# Fitting a minibinder to precorrin-8X methylmutase

How does a small protein grip a surface that mixes hydroxyl groups, exposed backbone and charged side chains with patches of nonpolar carbon? This site on bacterial precorrin-8X methylmutase poses that problem. Covering the nonpolar patches also takes water away from their polar neighbours, so shape and chemistry have to be weighed together.

Target sequence: METIRWNMSPAEIEQESFRRIEAECDLHRTLSAPHWRVARRLIHTTADMHIADTLVFRHDPVSAGLAALRRKAPIFCDSQMLRSGLSLPKLRMLHPGYGPEDLHCYITDPDVVERARAEGHTRALCSAEKARPLLDGGIVLIGNAPLALARIARYILEEGVRPALVVGMPVGFVNVVESKELLGRCPVPQIVLEGRRGGSALAVTTLHAVMESA

Starting minibinder, 93 residues: SEWLVQEEAKAHLSFSSFEIALIKVWQDLKSRGEDEDDVKEVRFLYNKKTGKNYQAVLYIDGDLFLYLITVEGGIVSIELVLKVNLNEPQYRQ

A model of the two together, with the target as the first chain:
């Protein structure tokens, strides 16, 4: 049993964490390096080795995400927690023109709130519909709401919309697994946490890990 | 004042320390019954003078929440230090 190391910097703690994760998890031997970087960061931020067992990569999503970031693709976020978590300085390492206006979240917009009330729909669904003009070539981050993910999956399947990357990490018991299964039918680059698990911070972590592969 | 805001504040934490802080703040808010779809705005503040104090201010529906976030020895701690209903205390009269 090791003694407590009282004087570690944040960077030293992060590197030691990755070393310990790699000693305990065999996935670094079978995943590509970019996919492993995403997985290990999710393990690190959750302190849960098992999160990597549900992580799915489809259609070369790290490469597609990097290409999109280098083009300053618009980024849709389903919640303000997610939007606020993204690092503009790190985005600017991929494209110096990234600004707050490129990070889109509509969940509390007055027109979205009113339309949800008028139509009897969730705000998340209406927010995803407002996002429609951004989706082709854009980056889609879903960390909370399954109906936002499902709506976007329907745009992909029924209208031929092609996001450059979808991060599908809604959380909960209702519609969540179904929305992720629907996304899995979409022929677009995607990173998904299968099952009921998700969260806005996990979607943030995922995109930041993609940026680290640059 | 020596307070940094938003992106400058976020840049004073390592990648993962900030992400851990975000997880902890949201877990605490969820345990208090808050709905993430009600979050209107999140602001981050960092005090350059102390080099340790980091704040998250969240506007959720009609409430303001202020969290202190402390990173010391790479350990992230959070504490809710203020909750104000913006529609009530001074407007009940």
């Amino acid at each position: 049993m090791e003694t407590i190391r009282w004087n570690m910097s944040p960077a030293e703690i992060e590197q030691e964490s990755f070393r310990r994760i790699e000693a305990e998890c065999d996935l670094h031997r079978t995943l590509s390096a970019p996919h492993w970087r995403v997985a290990r960061r999710l393990i690190h931020t959750t302190a849960d080795m098992h999160i990597a067992d549900t992580l799915v990569f489809r259609h070369d999503p790290v490469s597609a995400g990097l290409a999109a970031l280098r083009r300053k693709a618009p980024i849709f976020c389903d919640s303000q927690m997610l939007r606020s978590g993204l690092s503009l300085p790190k985005l600017r390492m991929l494209h110096p023109g990234y600004g707050p206006e490129d990070l889109h979240c509509y969940i509390t917009d007055p027109d979205v709130v009113e339309r949800a009330r008028a139509e009897g729909h969730t705000r998340a669904l209406c927010s995803a519909e407002k996002a429609r003009p951004l989706l082709d070539g854009g980056i889609v981050l879903i960390g909370n709401a399954p109906l936002a993910l499902a709506r976007i999956a329907r745009y992909i399947l029924e209208e031929g919309v092609r996001p450059a990357l979808v991060v599908g990490m809604p959380v909960g018991f209702v519609n969540v697994v179904e929305s992720k299964e629907l996304l899995g039918r979409c022929p677009v680059p995607q990173i998904v946490l299968e099952g009921r698990r998700g969260g806005s911070a996990l979607a943030v972590t995922t995109l930041h890990a993609v940026m680290e592969s640059a | 004042s020596e307070w940094l805001v938003q992106e400058e504040a976020k840049a004073h934490l390592s990648f993962s320390s900030f992400e851990i802080a975000l997880i902890k703040v949201w877990q605490d808010l969820k345990s208090r019954g808050e709905d993430e779809d009600d979050v209107k705005e999140v602001r981050f503040l960092y005090n350059k003078k102390t080099g340790k104090n980091y704040q998250a201010v969240l506007y959720i529906d009609g409430d303001l929440f202020l969290y202190l976030i402390t990173v010391e020895g790479g350990i992230v701690s959070i504490e809710l230090v203020l909750k104000v209903n913006l529609n009530e205390p001074q407007y009940r009269q």

Nothing here is measured in a laboratory: the structures and all effects on binding are computed predictions. Each round makes one mutation in the best design so far and is compared with that design.

## The binder's acidic loop

What does glutamate in place of Asp37 do? This binder aspartate lies against target Ile107 and hydrogen-bonds to target Asn144, while its backbone bonds to target Arg123.

The mutation is predicted to be harmless but no help, and the starting design stays. Glu37 keeps the Ile107 contact and the backbone bond, but exchanges the Asn144 bond for a salt bridge with Arg123. The trade appears to be roughly even.

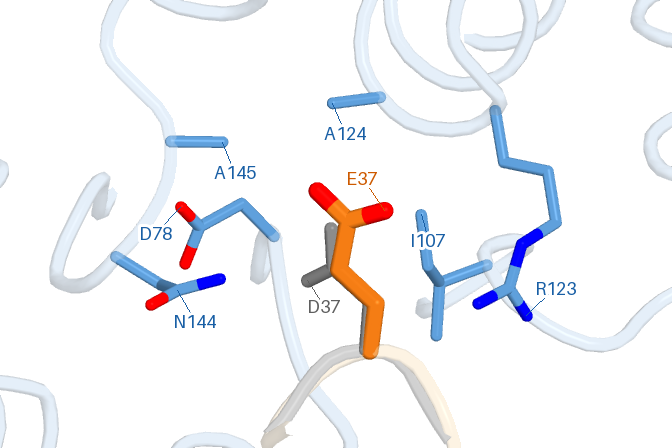
Glutamate (orange) in place of binder Asp37 (gray), with target residues including Ile107, Arg123 and Asn144 in blue. The close-ups each come from a single predicted structure, whose polar contacts are dashed; the description keeps to bonds found in a majority of the models.

## Where the second helix meets the target

Does leucine in place of Ile23 matter? The isoleucine, on the binder's second helix, rests on target Thr45 and Ala201.

The modelled interaction gets stronger, and Leu23 is carried forward. It keeps both contacts and also reaches target Thr46, although binder Ser16 loses a hydrogen bond to target His44. Leucine has the same size as isoleucine but branches farther from the backbone, which probably suits both this patch and the helix.

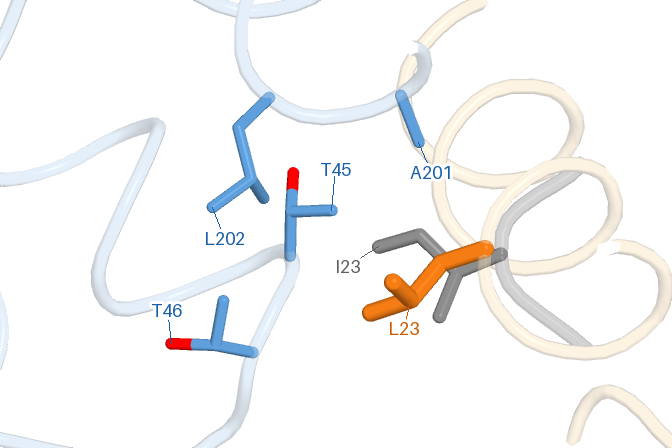
Leucine in place of binder Ile23, beside target Thr45, Thr46, Ala201 and Leu202.

How does the design fare with glutamate in place of Trp26? About a turn along the same helix, the tryptophan leans on target Met81.

It ranks higher, and Glu26 joins Leu23 in the best design so far. The glutamate touches target Met81, Gly199 and Ser200, and hydrogen-bonds to the Ser200 side chain and the backbone of Ser200 and Ala201. Binder Glu19 loses its bond to target Thr205. Ser200 and Ala201 begin a target helix, where free backbone NH groups typically welcome a negative charge. The gain may reflect both this match and the removal of a bulky ring.

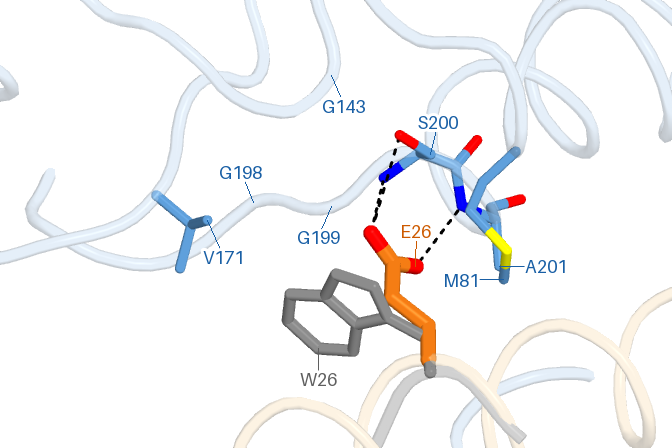
Glutamate in place of binder Trp26, with target Met81, Gly199, Ser200 and Ala201.

What follows from histidine in place of Glu26? The glutamate it replaces is bonded to target Ser200 and Ala201 and touches Met81 and Gly199.

Histidine is predicted to diminish binding, so Glu26 stays. His26 contacts only Met81, while binder Ser16 gains a backbone hydrogen bond to target Glu14. The ring seems to take up room at the start of the target helix without bonding to it.

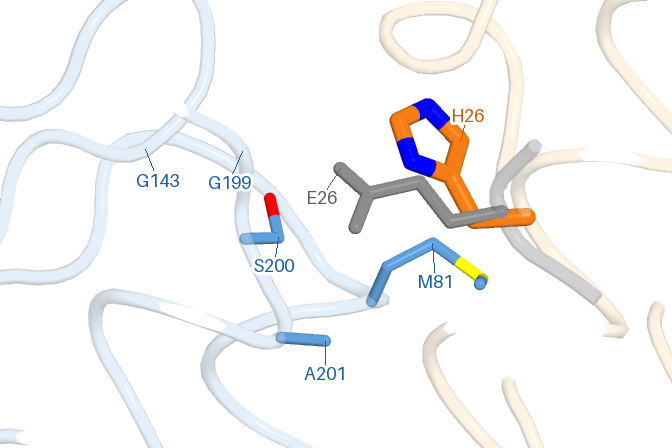
Histidine in place of binder Glu26, near target Met81, Gly199, Ser200 and Ala201.

And glutamine in place of Glu26? Here an amide of similar shape replaces the carboxylate that bonds to target Ser200 and Ala201.

The modelled interaction gets weaker, and the mutation is dropped. Gln26 touches Ser200 and keeps the bond to the Ala201 backbone, but no longer bonds to Ser200. Binder Ser16 and Glu19 regain their bonds to target His44 and Thr205, without making up the difference. For a side chain reaching this far, a neutral amide is probably a poorer partner than a carboxylate.

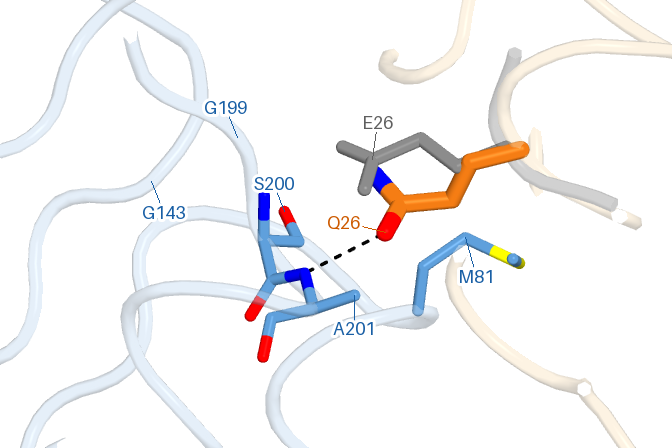
Glutamine in place of binder Glu26, near target Met81, Ser200 and Ala201.

## The strand and loop facing target Met81 and Arg123

What is the effect of leucine in place of Val42? From the binder's second strand, the valine contacts target Met81 and Ser84.

This design ranks lower, and Val42 is retained. Leu42 touches the same residues and adds a backbone hydrogen bond to Ser84, while binder Leu29 comes against Met81. These added contacts do not explain the decline.

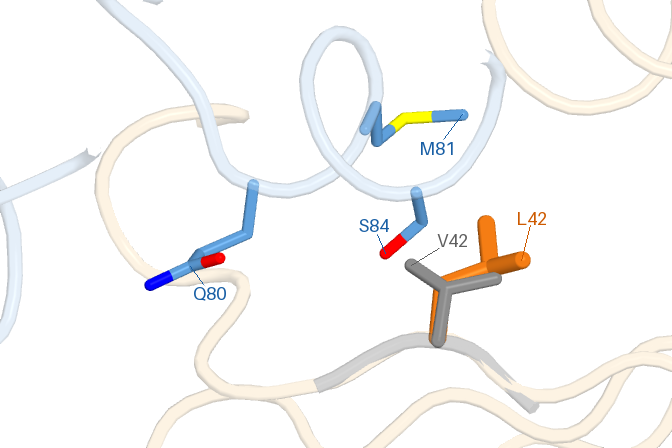
Leucine in place of binder Val42, with target Gln80, Met81 and Ser84.

How does the loop respond to glycine in place of Asp35? In the best design so far, this binder aspartate forms a salt bridge with target Arg123.

The mutation is predicted to be harmful and is not kept. Gly35 has no consistent contact with the target, and binder Glu26 loses its bond to the side chain of target Ser200. Losing the charge pair is a likely cause, and glycine may also loosen the loop.

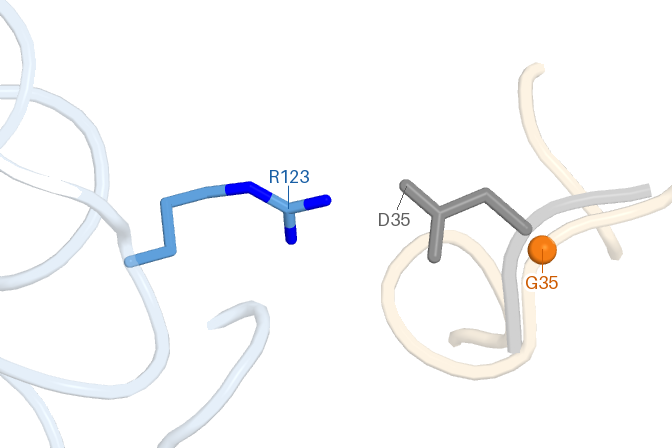
Glycine in place of binder Asp35, with target Arg123.

## Along the face of the second helix

What happens with tryptophan in place of Leu22? The binder's leucine sits among target Met81, Ala201 and Val204.

Predicted binding is about the same, so Leu22 remains. Trp22 hydrogen-bonds to the Met81 backbone and lies against target Met81, Ser84, Gly85 and Ala201. Other contacts appear, including a bond from binder Lys30 to target Asn144. However, binder Glu19 loses its salt bridge with target Arg41, and binder Glu7 and Glu26 lose bonds to target Leu88 and Ser200. Gains and losses plausibly cancel.

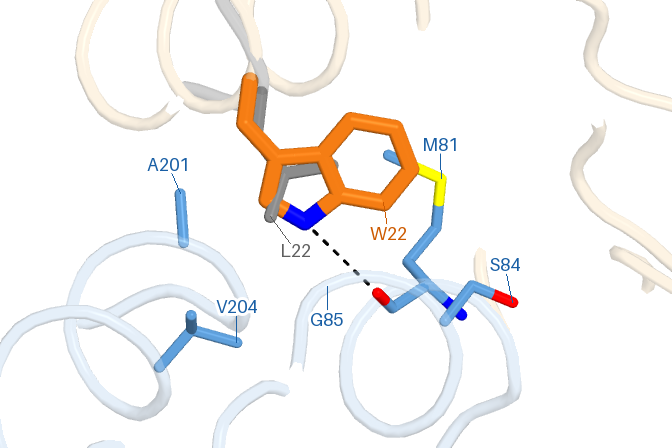
Tryptophan in place of binder Leu22, among target Met81, Ser84, Gly85, Ala201 and Val204.

Where does tyrosine in place of Glu26 leave the design? The glutamate touches target Met81 and Gly199 and bonds to Ser200 and Ala201.

The modelled interaction gets far weaker, and Glu26 stays. Tyr26 only grazes target Met81 and Val171, and binder Glu7 loses its bond to target Leu88 and its contact with Pro89. The long, rigid ring probably fits poorly here and may shift the binder enough to disturb distant contacts.

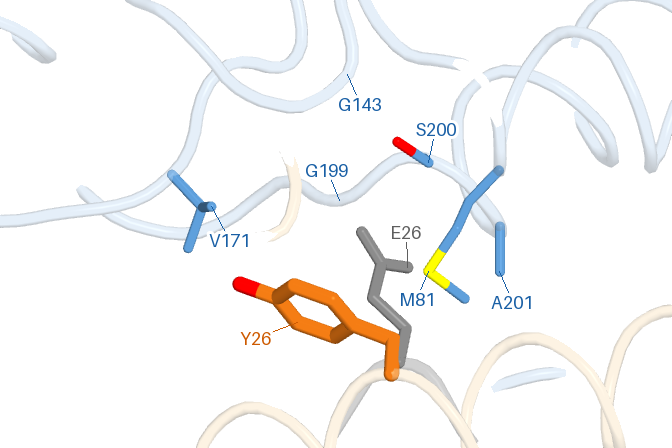
Tyrosine in place of binder Glu26, with target Met81, Val171, Ser200 and Ala201.

What comes of valine in place of Phe18? The binder's phenylalanine lies over target Gly85.

Valine is predicted to boost binding, and the best design so far now carries Val18, Leu23 and Glu26. Val18 itself scarcely reaches Gly85. Elsewhere, binder Glu19 regains its bond to target Thr205 and binder Val57 meets target Met81, while binder Glu7 loses its bond to the backbone of target Leu88. Removing the ring may let the surrounding surfaces settle together.

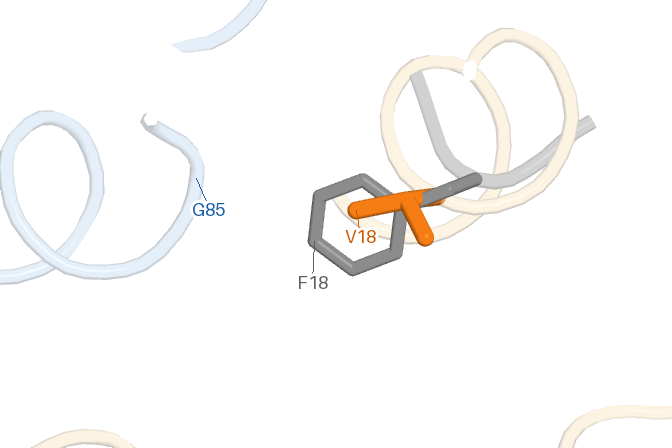
Valine in place of binder Phe18, opposite target Gly85.

## Around target Met81 and Ser200

With Val18 present, what does leucine in place of Val42 do? The binder's Val42 still rests on target Met81 and Ser84.

This time the design ranks about level, and Val42 is kept. Leu42 again holds both contacts and adds a backbone bond to Ser84. Binder Gln6 also bonds to that serine, but binder Glu19 and Glu26 lose bonds to target Thr205 and Ser200. The effect of leucine may depend on its surroundings, though it offers no advantage in either setting.

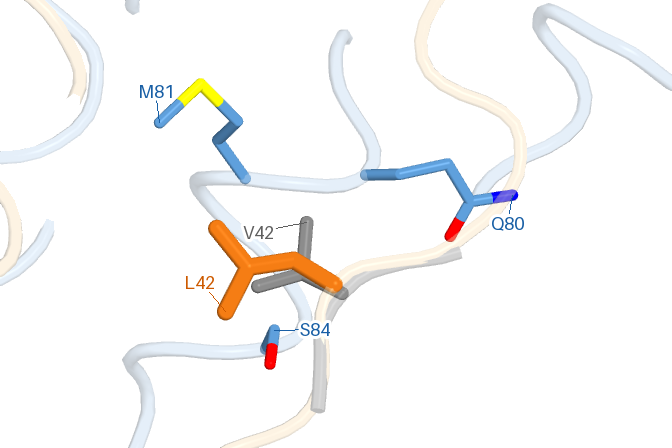
Leucine in place of binder Val42, beside target Gln80, Met81 and Ser84.

How does leucine in place of Glu26 compare? The glutamate now touches target Gly199 and Ser200 and hydrogen-bonds to Ser200 and Ala201.

The mutation is predicted to diminish binding and is set aside. Leu26 lies against target Met81 and Ser200 without those bonds. Among other shifts, binder Val42 and Val57 lose contact with Met81 as binder Val25 gains it. A nonpolar group here probably screens polar atoms from water while giving them no partner.

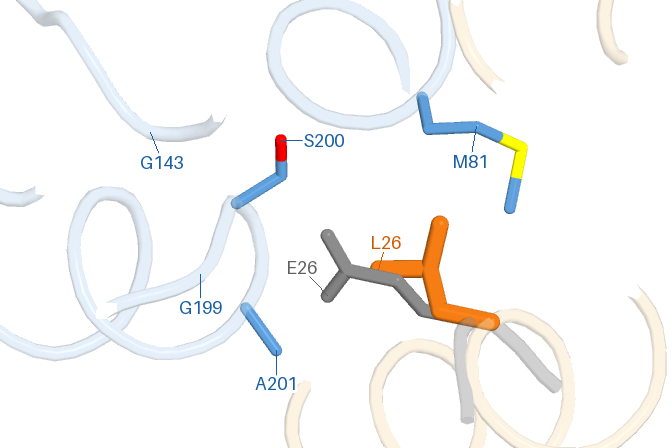
Leucine in place of binder Glu26, near target Met81, Gly199, Ser200 and Ala201.

What about serine in place of Glu26? A short hydroxyl side chain replaces the carboxylate bonded to target Ser200 and Ala201.

Serine is predicted to be harmless, though with no gain Glu26 stays. Ser26 only brushes target Met81, which binder Val39 now also contacts. The glutamate's hydrogen bonds are therefore dispensable in this model. One reading is that serine leaves room for water at the start of the target helix, whereas larger residues displace it and only glutamate adequately compensates.

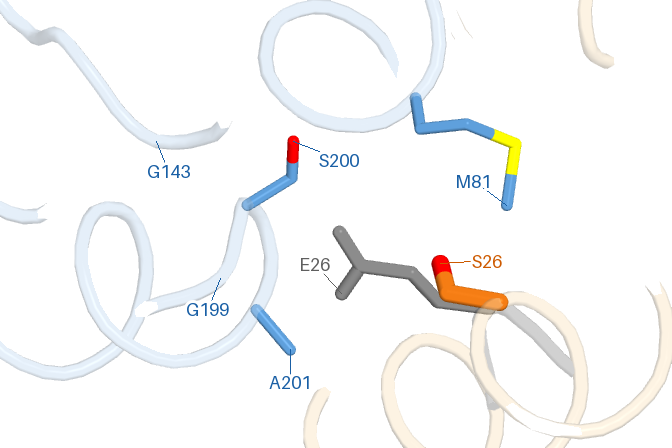
Serine in place of binder Glu26, with target Met81, Gly199, Ser200 and Ala201.

## Near target Lys90 and Arg123

What changes with isoleucine in place of Phe15? Early in the binder's second helix, this phenylalanine contacts target Ser87 and Lys90.

The modelled interaction holds steady, and Phe15 remains. Ile15 touches target Lys90 and His208, and binder Ser16 gains a hydrogen bond to target Arg41. Either nonpolar side chain seems able to serve here.

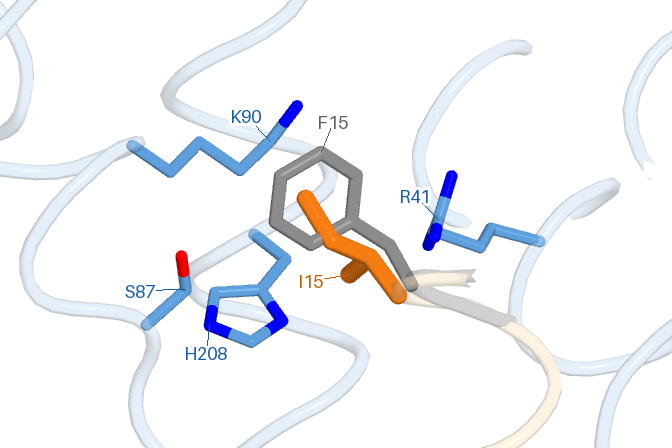
Isoleucine in place of binder Phe15, among target Arg41, Ser87, Lys90 and His208.

What results from lysine in place of Asp38? This aspartate in the binder's loop forms a salt bridge with target Arg123.

The design ranks about the same, and Asp38 is retained. Lys38 loses the salt bridge and makes only glancing contact with target Thr108 and Arg123. Perhaps the flexible lysine turns its charge toward water while neighbouring acidic residues satisfy the arginine.

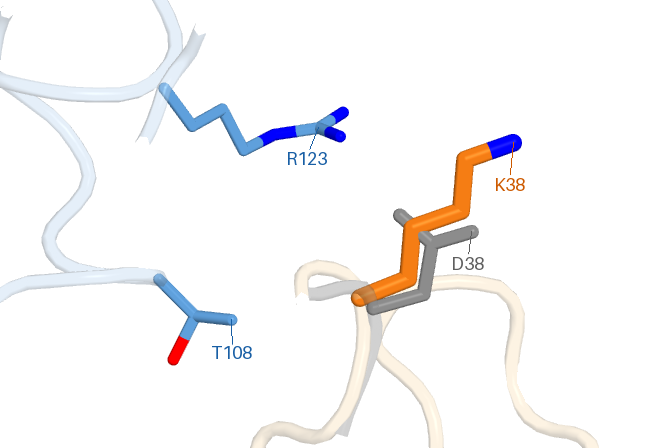
Lysine in place of binder Asp38, near target Thr108 and Arg123.

## The whole interface

The best design overall has valine in place of Phe18, leucine in place of Ile23 and glutamate in place of Trp26. It ranks far higher than the start, and its interface is predicted with confidence.

Final sequence: SEWLVQEEAKAHLSFSSVEIALLKVEQDLKSRGEDEDDVKEVRFLYNKKTGKNYQAVLYIDGDLFLYLITVEGGIVSIELVLKVNLNEPQYRQ

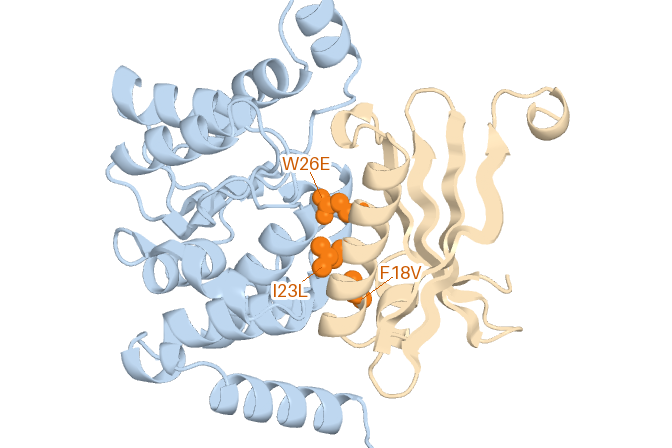
The final complex, with the target in pale blue, the binder in pale orange and the side chains of binder Val18, Leu23 and Glu26 as orange spheres.

In the predictions, the binder's second helix carries much of the interface. Its Ile20, Leu22 and Leu23 cover a patch formed by target Thr45, Thr46, Met81, Ala201 and Val204. Binder Glu19 pairs with target Arg41, Thr205 and His208, and binder Ser16 with target Glu14. Outside that helix, binder Lys10 bonds to the backbone of target Ser84 and Leu86, binder Glu36 bonds to target Ser79 and Ser200, and binder Val42 and Phe44 cover target Ser84. Of these binder positions, only 22, 23 and 42 are varied, so the roles of the others rest on modelled contacts alone.

The predictions favor a binder with leucine at 23, compact valine over phenylalanine at 18, and glutamate at 26 facing the start of the target helix, with small serine a comparable alternative. They favor keeping aspartate at 35 over glycine, and they tolerate the alternatives tried at 15, 22, 37 and 38. They argue against rings, leucine or glutamine at 26, especially tyrosine, and they give no reward for extra bulk at 22 or 42, even when it adds contacts.